Side-chain swaps in a nanobody designed against integration host factor

The target is integration host factor from Actinomycetes, possibly a single domain of it: MAMPELTPEQRERALAKALEMRRARAAFVASLKSGEVTMAQALAQAKENPVIGKTRVRQALRALPGWGVARVDALMEIVKIPDSRRLAGLGKSQCESLLRGLREDPLGNA

The starting binder is a nanobody of 114 residues: QVQLVESGGGLVQAGGSLRLSCAASGSISGVKSMGWYRQAPGKQRELVAAIARSGFILYADSVKGRFTLSRDNAKNTVYLQMNSLKPEDTAVYYCNVGDDYDYWGQGTQVTVSS

Folding the sequences together gives this model.
Amino acid sequence: MAMPELTPEQRERALAKALEMRRARAAFVASLKSGEVTMAQALAQAKENPVIGKTRVRQALRALPGWGVARVDALMEIVKIPDSRRLAGLGKSQCESLLRGLREDPLGNA
Amino acid sequence: QVQLVESGGGLVQAGGSLRLSCAASGSISGVKSMGWYRQAPGKQRELVAAIARSGFILYADSVKGRFTLSRDNAKNTVYLQMNSLKPEDTAVYYCNVGDDYDYWGQGTQVTVSS
């Protein structure tokens, strides 16, 4: 069955909503970078807040100060988080292990 | 297909030491992590220590400072040196190798008597 074509008003409204969500996610990511929101706080809200919950784990971790590609890769490998996983999709034990890993100094272990 | 060869384990008095080893072979190019989990009777399996490809190691809080995980990249082998063992460390210890799938060893009993 073919999808109905969107009217110009429907298309404009969809684009506006998409932009709004993009801005909200950027603001969330910025709050992780600034420390205004901790990863523990974000994980606690992930299932109730779709802006937080639909954010990819990799993107959220990369926002944290000092968490570049190599450190994020290592943590996700240890905790066994697939690359596509979003914050709301983390299980309880994964959240606990992730938060424990964030307290560690992975460069000191290498 | 990843094959695991575990060794070590046994009975030891509190304060003693044991060393576990686990060698991985087969289709190992996709391996992302290697390490050890343990399961005591009536409890859930828990992470003890694991190492990422980069060499980053994560320990459970309860073993940090007493256990040391190390890796021999040439042999694709990890070792868990367990010092200052306590009765609470009594469990079946499982080698784990992670890529797209988890591969688990058969487990080895570690028993720490008081």

Numbering runs sequentially along each chain and follows no antibody scheme. All structures and effects on binding here are computed, not measured.

The site is a helical patch of the target and its adjoining loops, where nonpolar Ala74, Leu75, Ile78 and Pro106 lie among charged Glu77, Lys80, Arg100 and Glu104. The binder meets it with its three CDR loops and part of its framework. Each candidate is compared with the reference, the best design so far, which at first is the starting binder.

Will the target be bound less tightly after S33I and A52W? Prediction: yes, far less tightly. In the reference, the binder's Ser33 in CDR1 grazes target Glu77, Ile78 and Lys80, while its Ala52 in CDR2 rests on Ala74 and Ile78. With both enlarged, no reliable bound arrangement emerges. Crowding is plausible, but we cannot tell which swap is responsible.

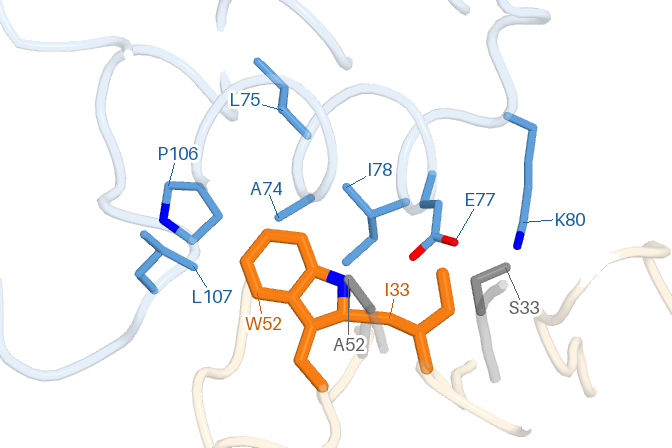
A52W and S33I near target Ala74, Glu77, Ile78 and Lys80, with old side chains gray, new ones orange and target residues blue. In every panel, a dashed line is a polar contact in that particular model; the description keeps to bonds found in a majority of the models.

Judge the variant with S33I and D100V: does binding drop? Prediction: yes, steeply. The binder's Asp100, in CDR3, has no lasting contact to lose, yet the complex can no longer be modelled with confidence. Suspicion falls on the shared S33I, which puts a branched, nonpolar group where a small hydroxyl sits close to target charges.

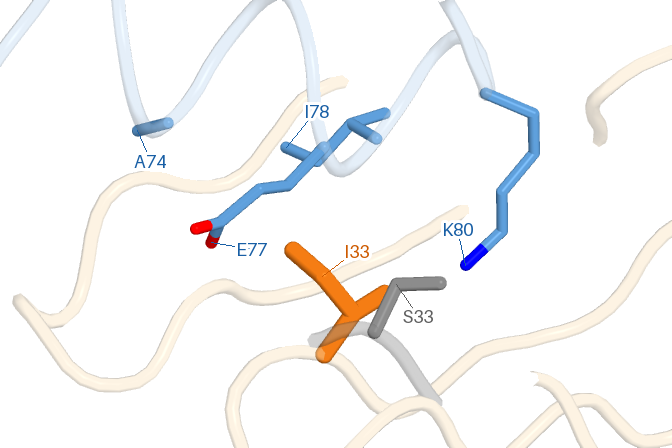
S33I beside target Ala74, Glu77, Ile78 and Lys80.

How would you characterise the impact of F56I with D100V on the bound state? Prediction: it is essentially unaltered, and the reference stays. Phe56 in the binder's CDR2 lies against target Ala74, Leu75, Ile78 and Pro106; isoleucine meets Ala70, Ala74 and Pro106. Salt bridges from binder Asp61 to target Arg100 and from binder Asp102 to target Lys80 disappear without an evident net cost.

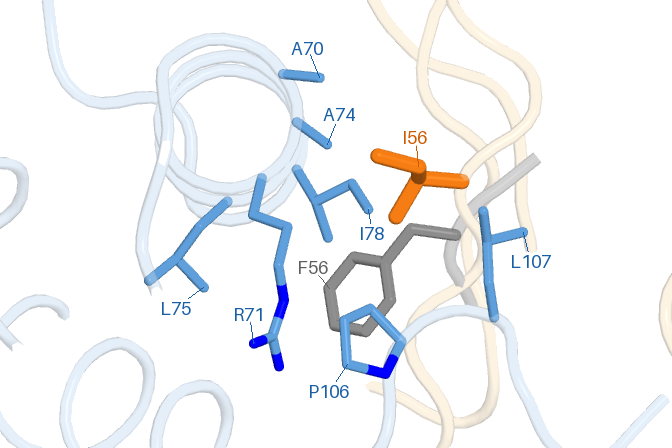
F56I among target Ala70, Ala74, Leu75, Ile78 and Pro106.

Say we engineer S33I and F56I into the binder. Gain, loss, or no real change? Prediction: a large loss, with no trustworthy placement on the target. Since F56I is tolerated in the previous candidate, and S33I fares badly with three different partners, the likely trouble is isoleucine at binder position 33.

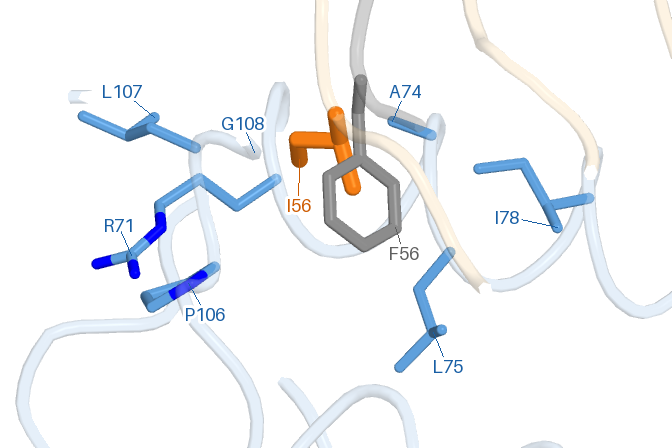
F56I with target Ala74, Leu75, Ile78 and Pro106.

True or false: compared with the reference, K32R with F56W changes binding very little. Prediction: false; binding improves, and this becomes the reference. Arg32 in the binder's CDR1 leans on target Glu77 as lysine does. Binder Trp56 keeps the phenylalanine's partners and adds a hydrogen bond to the backbone of target Pro106, something an indole NH can offer and a phenyl ring cannot. The gain comes although binder Asp61 and Asp102 lose their salt bridges to Arg100 and Lys80. This pair alone cannot assign the credit.

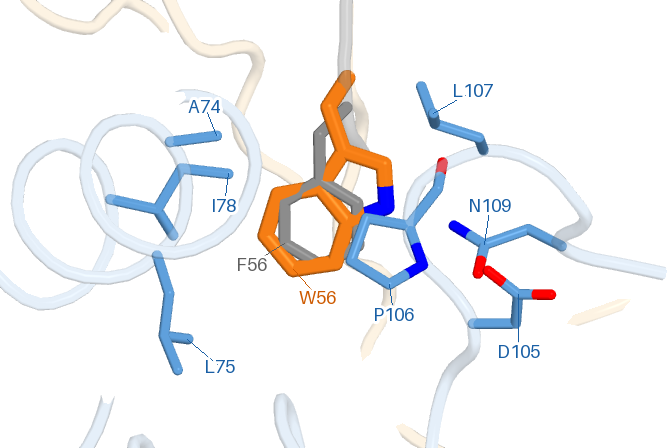
F56W beside target Ala74, Leu75, Ile78 and Pro106.

Does the reverse swap, R32K, raise binding? Prediction: it does, giving a new reference. The restored lysine still lies against target Glu77, while binder Trp56 gains contact with target Gly101 and binder Lys64 with target Glu104. Only F56W now separates the reference from the start, so tryptophan earns the credit for the predicted gain so far.

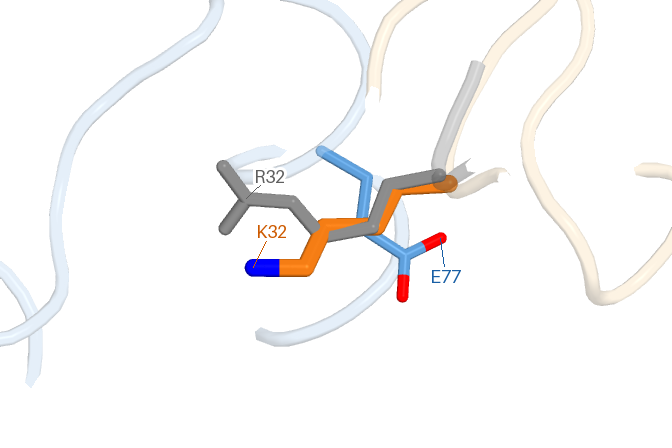
R32K next to target Glu77.

Will the target be held less tightly after Y59S and D102T? Prediction: yes, less tightly. Binder position 59, in CDR2, keeps its backbone hydrogen bond to target Arg100. In CDR3, Asp102 forms a salt bridge with target Lys80 in this reference, whereas neutral threonine hardly reaches it. Losing that charge pair may matter, though contacts also rearrange around target Glu77, which trades binder Arg53 for Ser33.

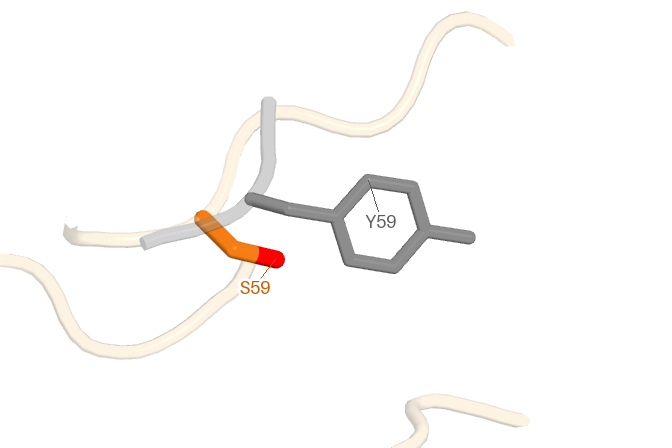
Y59S, with no target residue near enough to be drawn.

Consider the variant carrying G55S and G98R: does binding drop? Prediction: yes, sharply. Binder position 55, in CDR2, makes no steady contact either way. In CDR3, Gly98 only brushes target Lys80; arginine reaches target Glu77 but brings its positive charge close to that lysine. Repulsion is a reasonable guess, although replacing either glycine could also strain a loop.

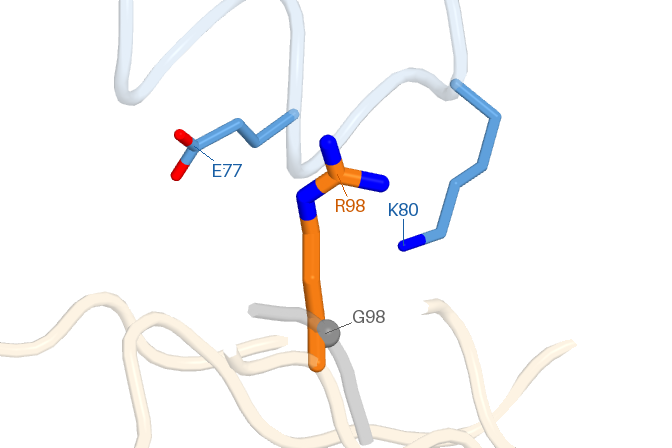
G98R near target Glu77 and Lys80, with the old binder laid onto the new pose.

What do R53Y and L58I, both in CDR2, do to the bound state? Prediction: they destabilise it. Binder Arg53 holds target Glu77 through a salt bridge and a backbone hydrogen bond, while tyrosine finds no steady partner. Binder Leu58 spans target Ile78, Arg100, Gly101 and Glu104, while isoleucine keeps only Ile78. Either change could account for the decline.

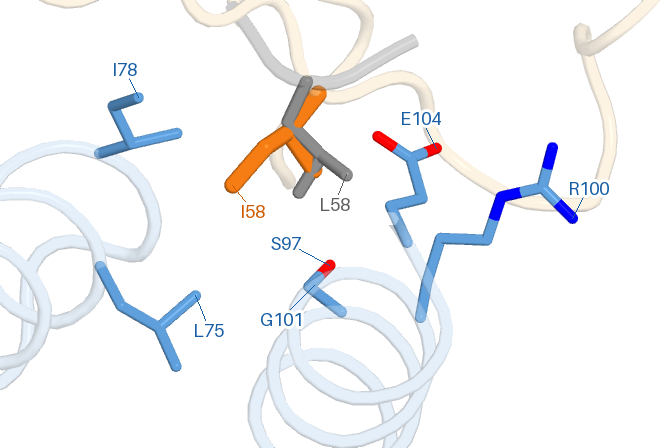
L58I among target Ile78, Arg100, Gly101 and Glu104.

Suppose we make D102I alone. Gain, loss, or no real change? Prediction: loss. Isoleucine still touches target Lys80 but cannot pair with its charge. Elsewhere, binder Tyr59 loses its backbone hydrogen bond to Arg100, and binder Lys64 leaves Glu104. Together with the threonine candidate, this suggests that an acid suits position 102 better than a neutral side chain.

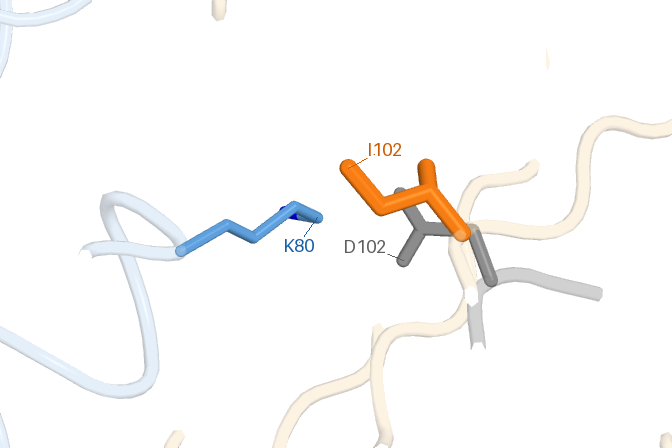
D102I beside target Lys80.

True or false: I51P makes little difference to binding. Prediction: false; binding deteriorates greatly. This CDR2 residue only skims target Ile78 before and after, but the binder shifts on the site, its Lys32 leaving Glu77 and its Lys64 leaving Glu104. Proline lacks a backbone NH and restricts the chain, so it may distort the support for CDR2.

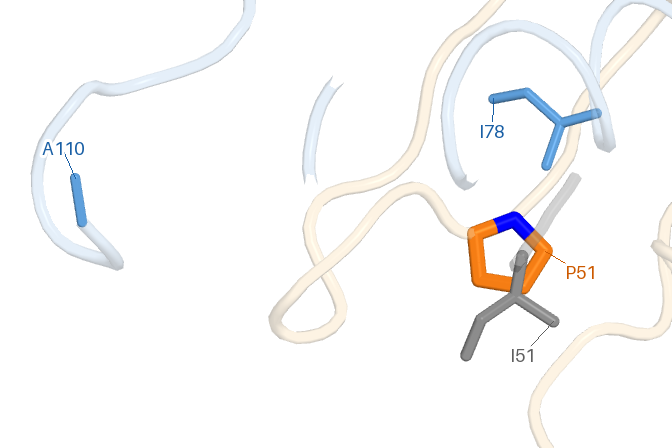
I51P with target Ile78 and Ala110.

Does A50T raise binding? Prediction: it doesn't; it lowers it severely. Ala50, in the binder's CDR2, sets its methyl group against target Ile78. With threonine there is no dependable complex to inspect, so we can only infer that a larger, partly polar side chain fits poorly here.

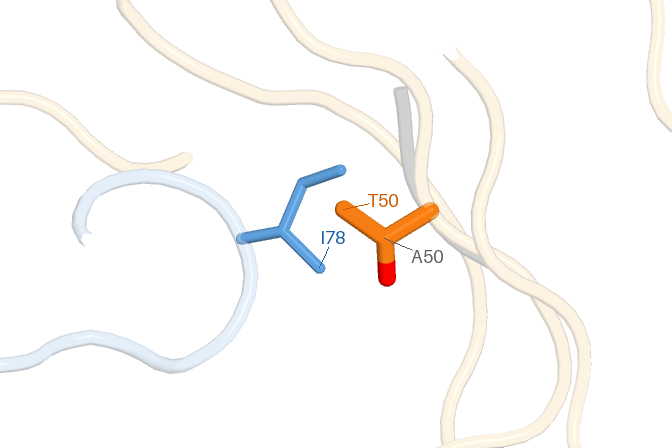
A50T next to target Ile78.

Will the target be bound less tightly after A52W and G98N? Prediction: no, more tightly, and both swaps join F56W in the reference. Binder Trp52 keeps alanine's contacts with target Ala74 and Ile78 and extends to Glu77, while binder Asn98 just grazes Glu77 and Lys80. From the framework, Leu47 now meets target Ile78 and Tyr37 hydrogen bonds to its backbone. Binder Lys32 loses its packing on Glu77 and Arg53 its bonds to it, so those links appear dispensable. Fuller coverage of the nonpolar patch may explain the gain, but neither swap is tested alone.

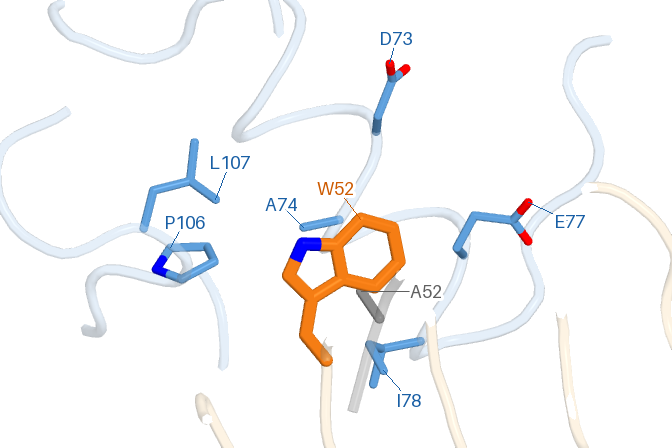
A52W beside target Ala74, Glu77 and Ile78.

Judge the W56L variant: does binding drop? Prediction: yes, a long way. In this reference, binder Trp56 covers target Ala74, Leu75, Ile78, Glu104, Asp105 and Pro106, and hydrogen bonds to Glu104. Leucine retains only Asp105, and binder Leu47 and Leu58 both come away from target Ile78. Leucine seems a poor substitute here, though that need not be a matter of size alone.

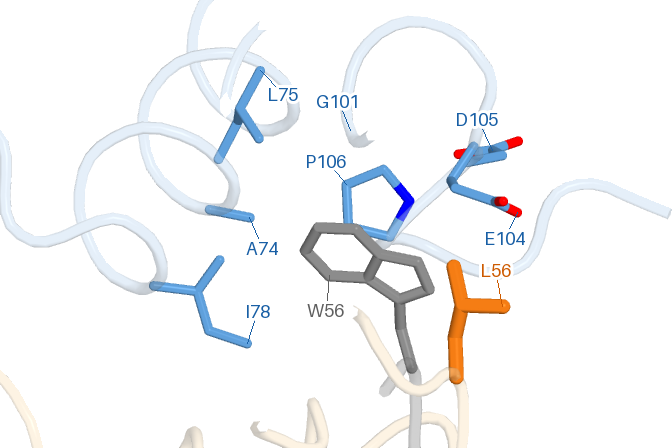
W56L among target Ala74, Ile78, Glu104, Asp105 and Pro106.

How does the bound state respond to I28L with W56I? Prediction: it is about as stable as before, and the reference is kept. Binder position 28, in CDR1, has no steady contact in either form. Ile56 keeps only target Glu104 of the tryptophan's partners. Binder Leu47 and Leu58 again leave target Ile78, but now binder Ser33 and Tyr37 settle against it. That may compensate, yet the contacts do not clearly explain why this candidate fares so differently from W56L.

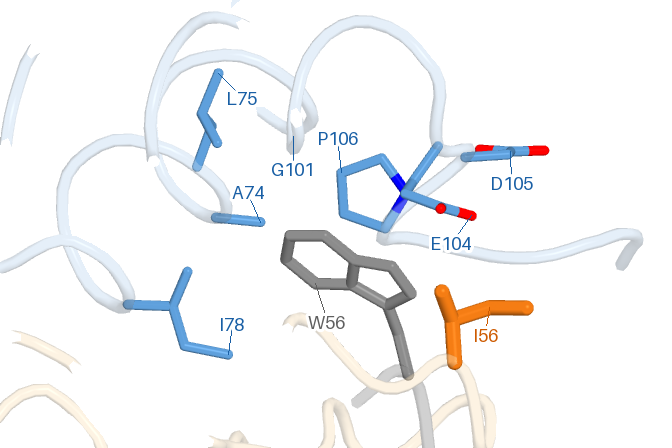
W56I among target Ala74, Ile78, Glu104, Asp105 and Pro106.

Say we introduce Y59L and D102T. Gain, loss, or no real change? Prediction: a heavy loss. In the reference, binder Tyr59 makes a backbone hydrogen bond to target Arg100, and binder Asp102 pairs with Lys80 despite lying near acidic Glu77. The candidate has no convincing docked position. Removing the acid probably contributes, and the tyrosine ring may help support the binder's own fold.

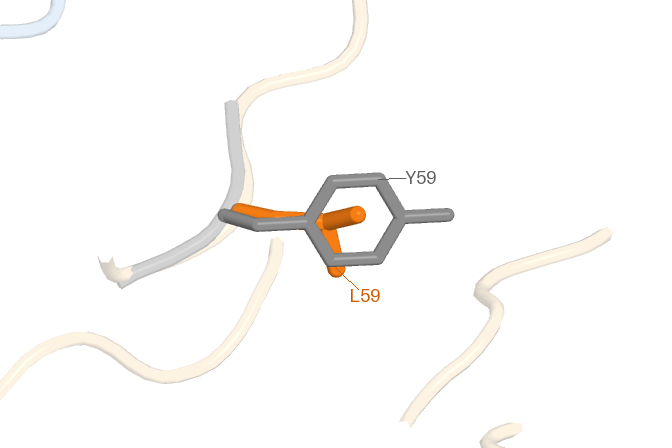
Y59L, with the variant laid onto the earlier design's pose and no target residue close enough to draw.

True or false: L58I with Y59R leaves binding much as it is. Prediction: false; it deteriorates badly. These neighbouring binder residues together engage target Ile78, Arg100 and Gly101, and after the swaps the binder cannot be placed reliably. Branching nearer the backbone at 58, or a positive charge in the vicinity of Arg100, could be responsible.

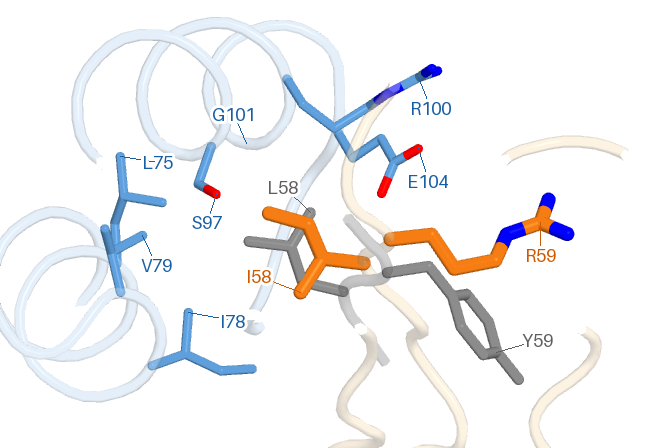
L58I and Y59R near target Ile78, Arg100, Gly101 and Glu104.

Do W52K and L58E raise binding? Prediction: they don't; they lower it drastically. Binder Trp52 and Leu58 both lie against target Ile78, and their replacements yield no credible complex. Burying charged groups against a nonpolar surface is costly, which offers a likely reason without separating the two swaps.

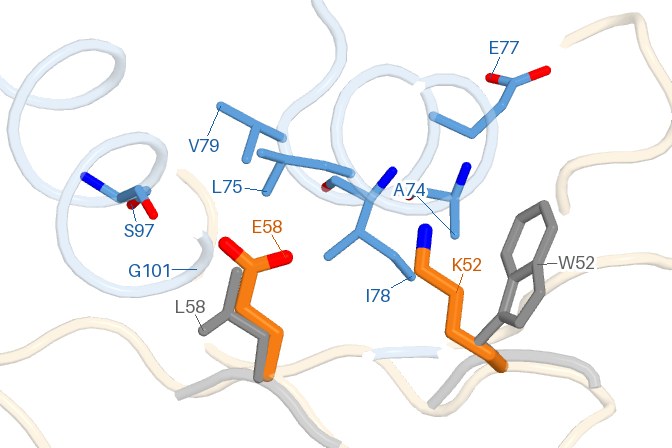
L58E and W52K near target Ala74, Glu77, Ile78 and Gly101, with the variant laid onto the earlier design's pose.

Will the target be held less tightly after I57H and N96W? Prediction: yes, much less tightly. Ile57 in the binder's CDR2 scarcely meets target Glu104, while Asn96 in its CDR3 hydrogen bonds to target Lys80. Tryptophan cannot accept that bond as asparagine does and needs far more room, but the modelled complex is too uncertain to confirm this or to clear I57H.

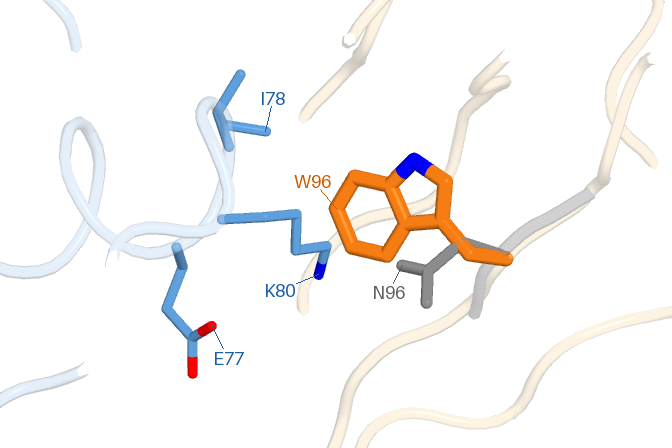
N96W near target Glu77, Ile78 and Lys80, with the variant laid onto the earlier design's pose.

The best design overall carries A52W, F56W and G98N. It is predicted to bind far better than the start, and its interface is modelled with moderate confidence. Its sequence is: QVQLVESGGGLVQAGGSLRLSCAASGSISGVKSMGWYRQAPGKQRELVAAIWRSGWILYADSVKGRFTLSRDNAKNTVYLQMNSLKPEDTAVYYCNVNDDYDYWGQGTQVTVSS

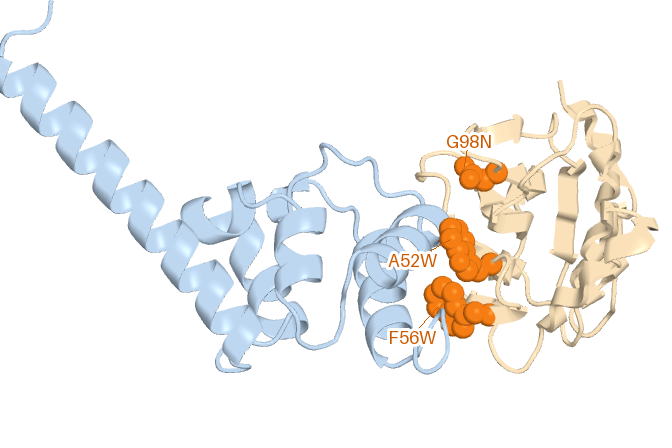
The whole final complex, with the target pale blue, the binder pale orange and the side chains changed by A52W, F56W and G98N as orange spheres.

What, then, does this target want from a binder? The predictions favor nonpolar coverage of target Ile78 and its neighbours, supplied by the binder's Leu47, a small Ala50, Trp52 and Leu58, with Trp56 reaching across to the target loop from Glu104 to Pro106. Trp52 is favored in company with Asn98, so their shares are unknown. Tryptophan at 56 is a gain in its own right, although isoleucine is tolerated in two paired swaps and leucine alone is not.

Around that core, the predictions favor polar partners for the target's charges: binder Asn96 and an acidic Asp102 for Lys80, and the backbone bond of binder Tyr59 for Arg100. They argue against proline at binder position 51, threonine at 50, isoleucine at 33 and removal of the acid at 102. On the weaker evidence of paired swaps, they also discourage charges at 52 and 58, isoleucine at 58, replacement of Tyr59, a bulky ring at 96, and arginine at 98 beside the target's Lys80.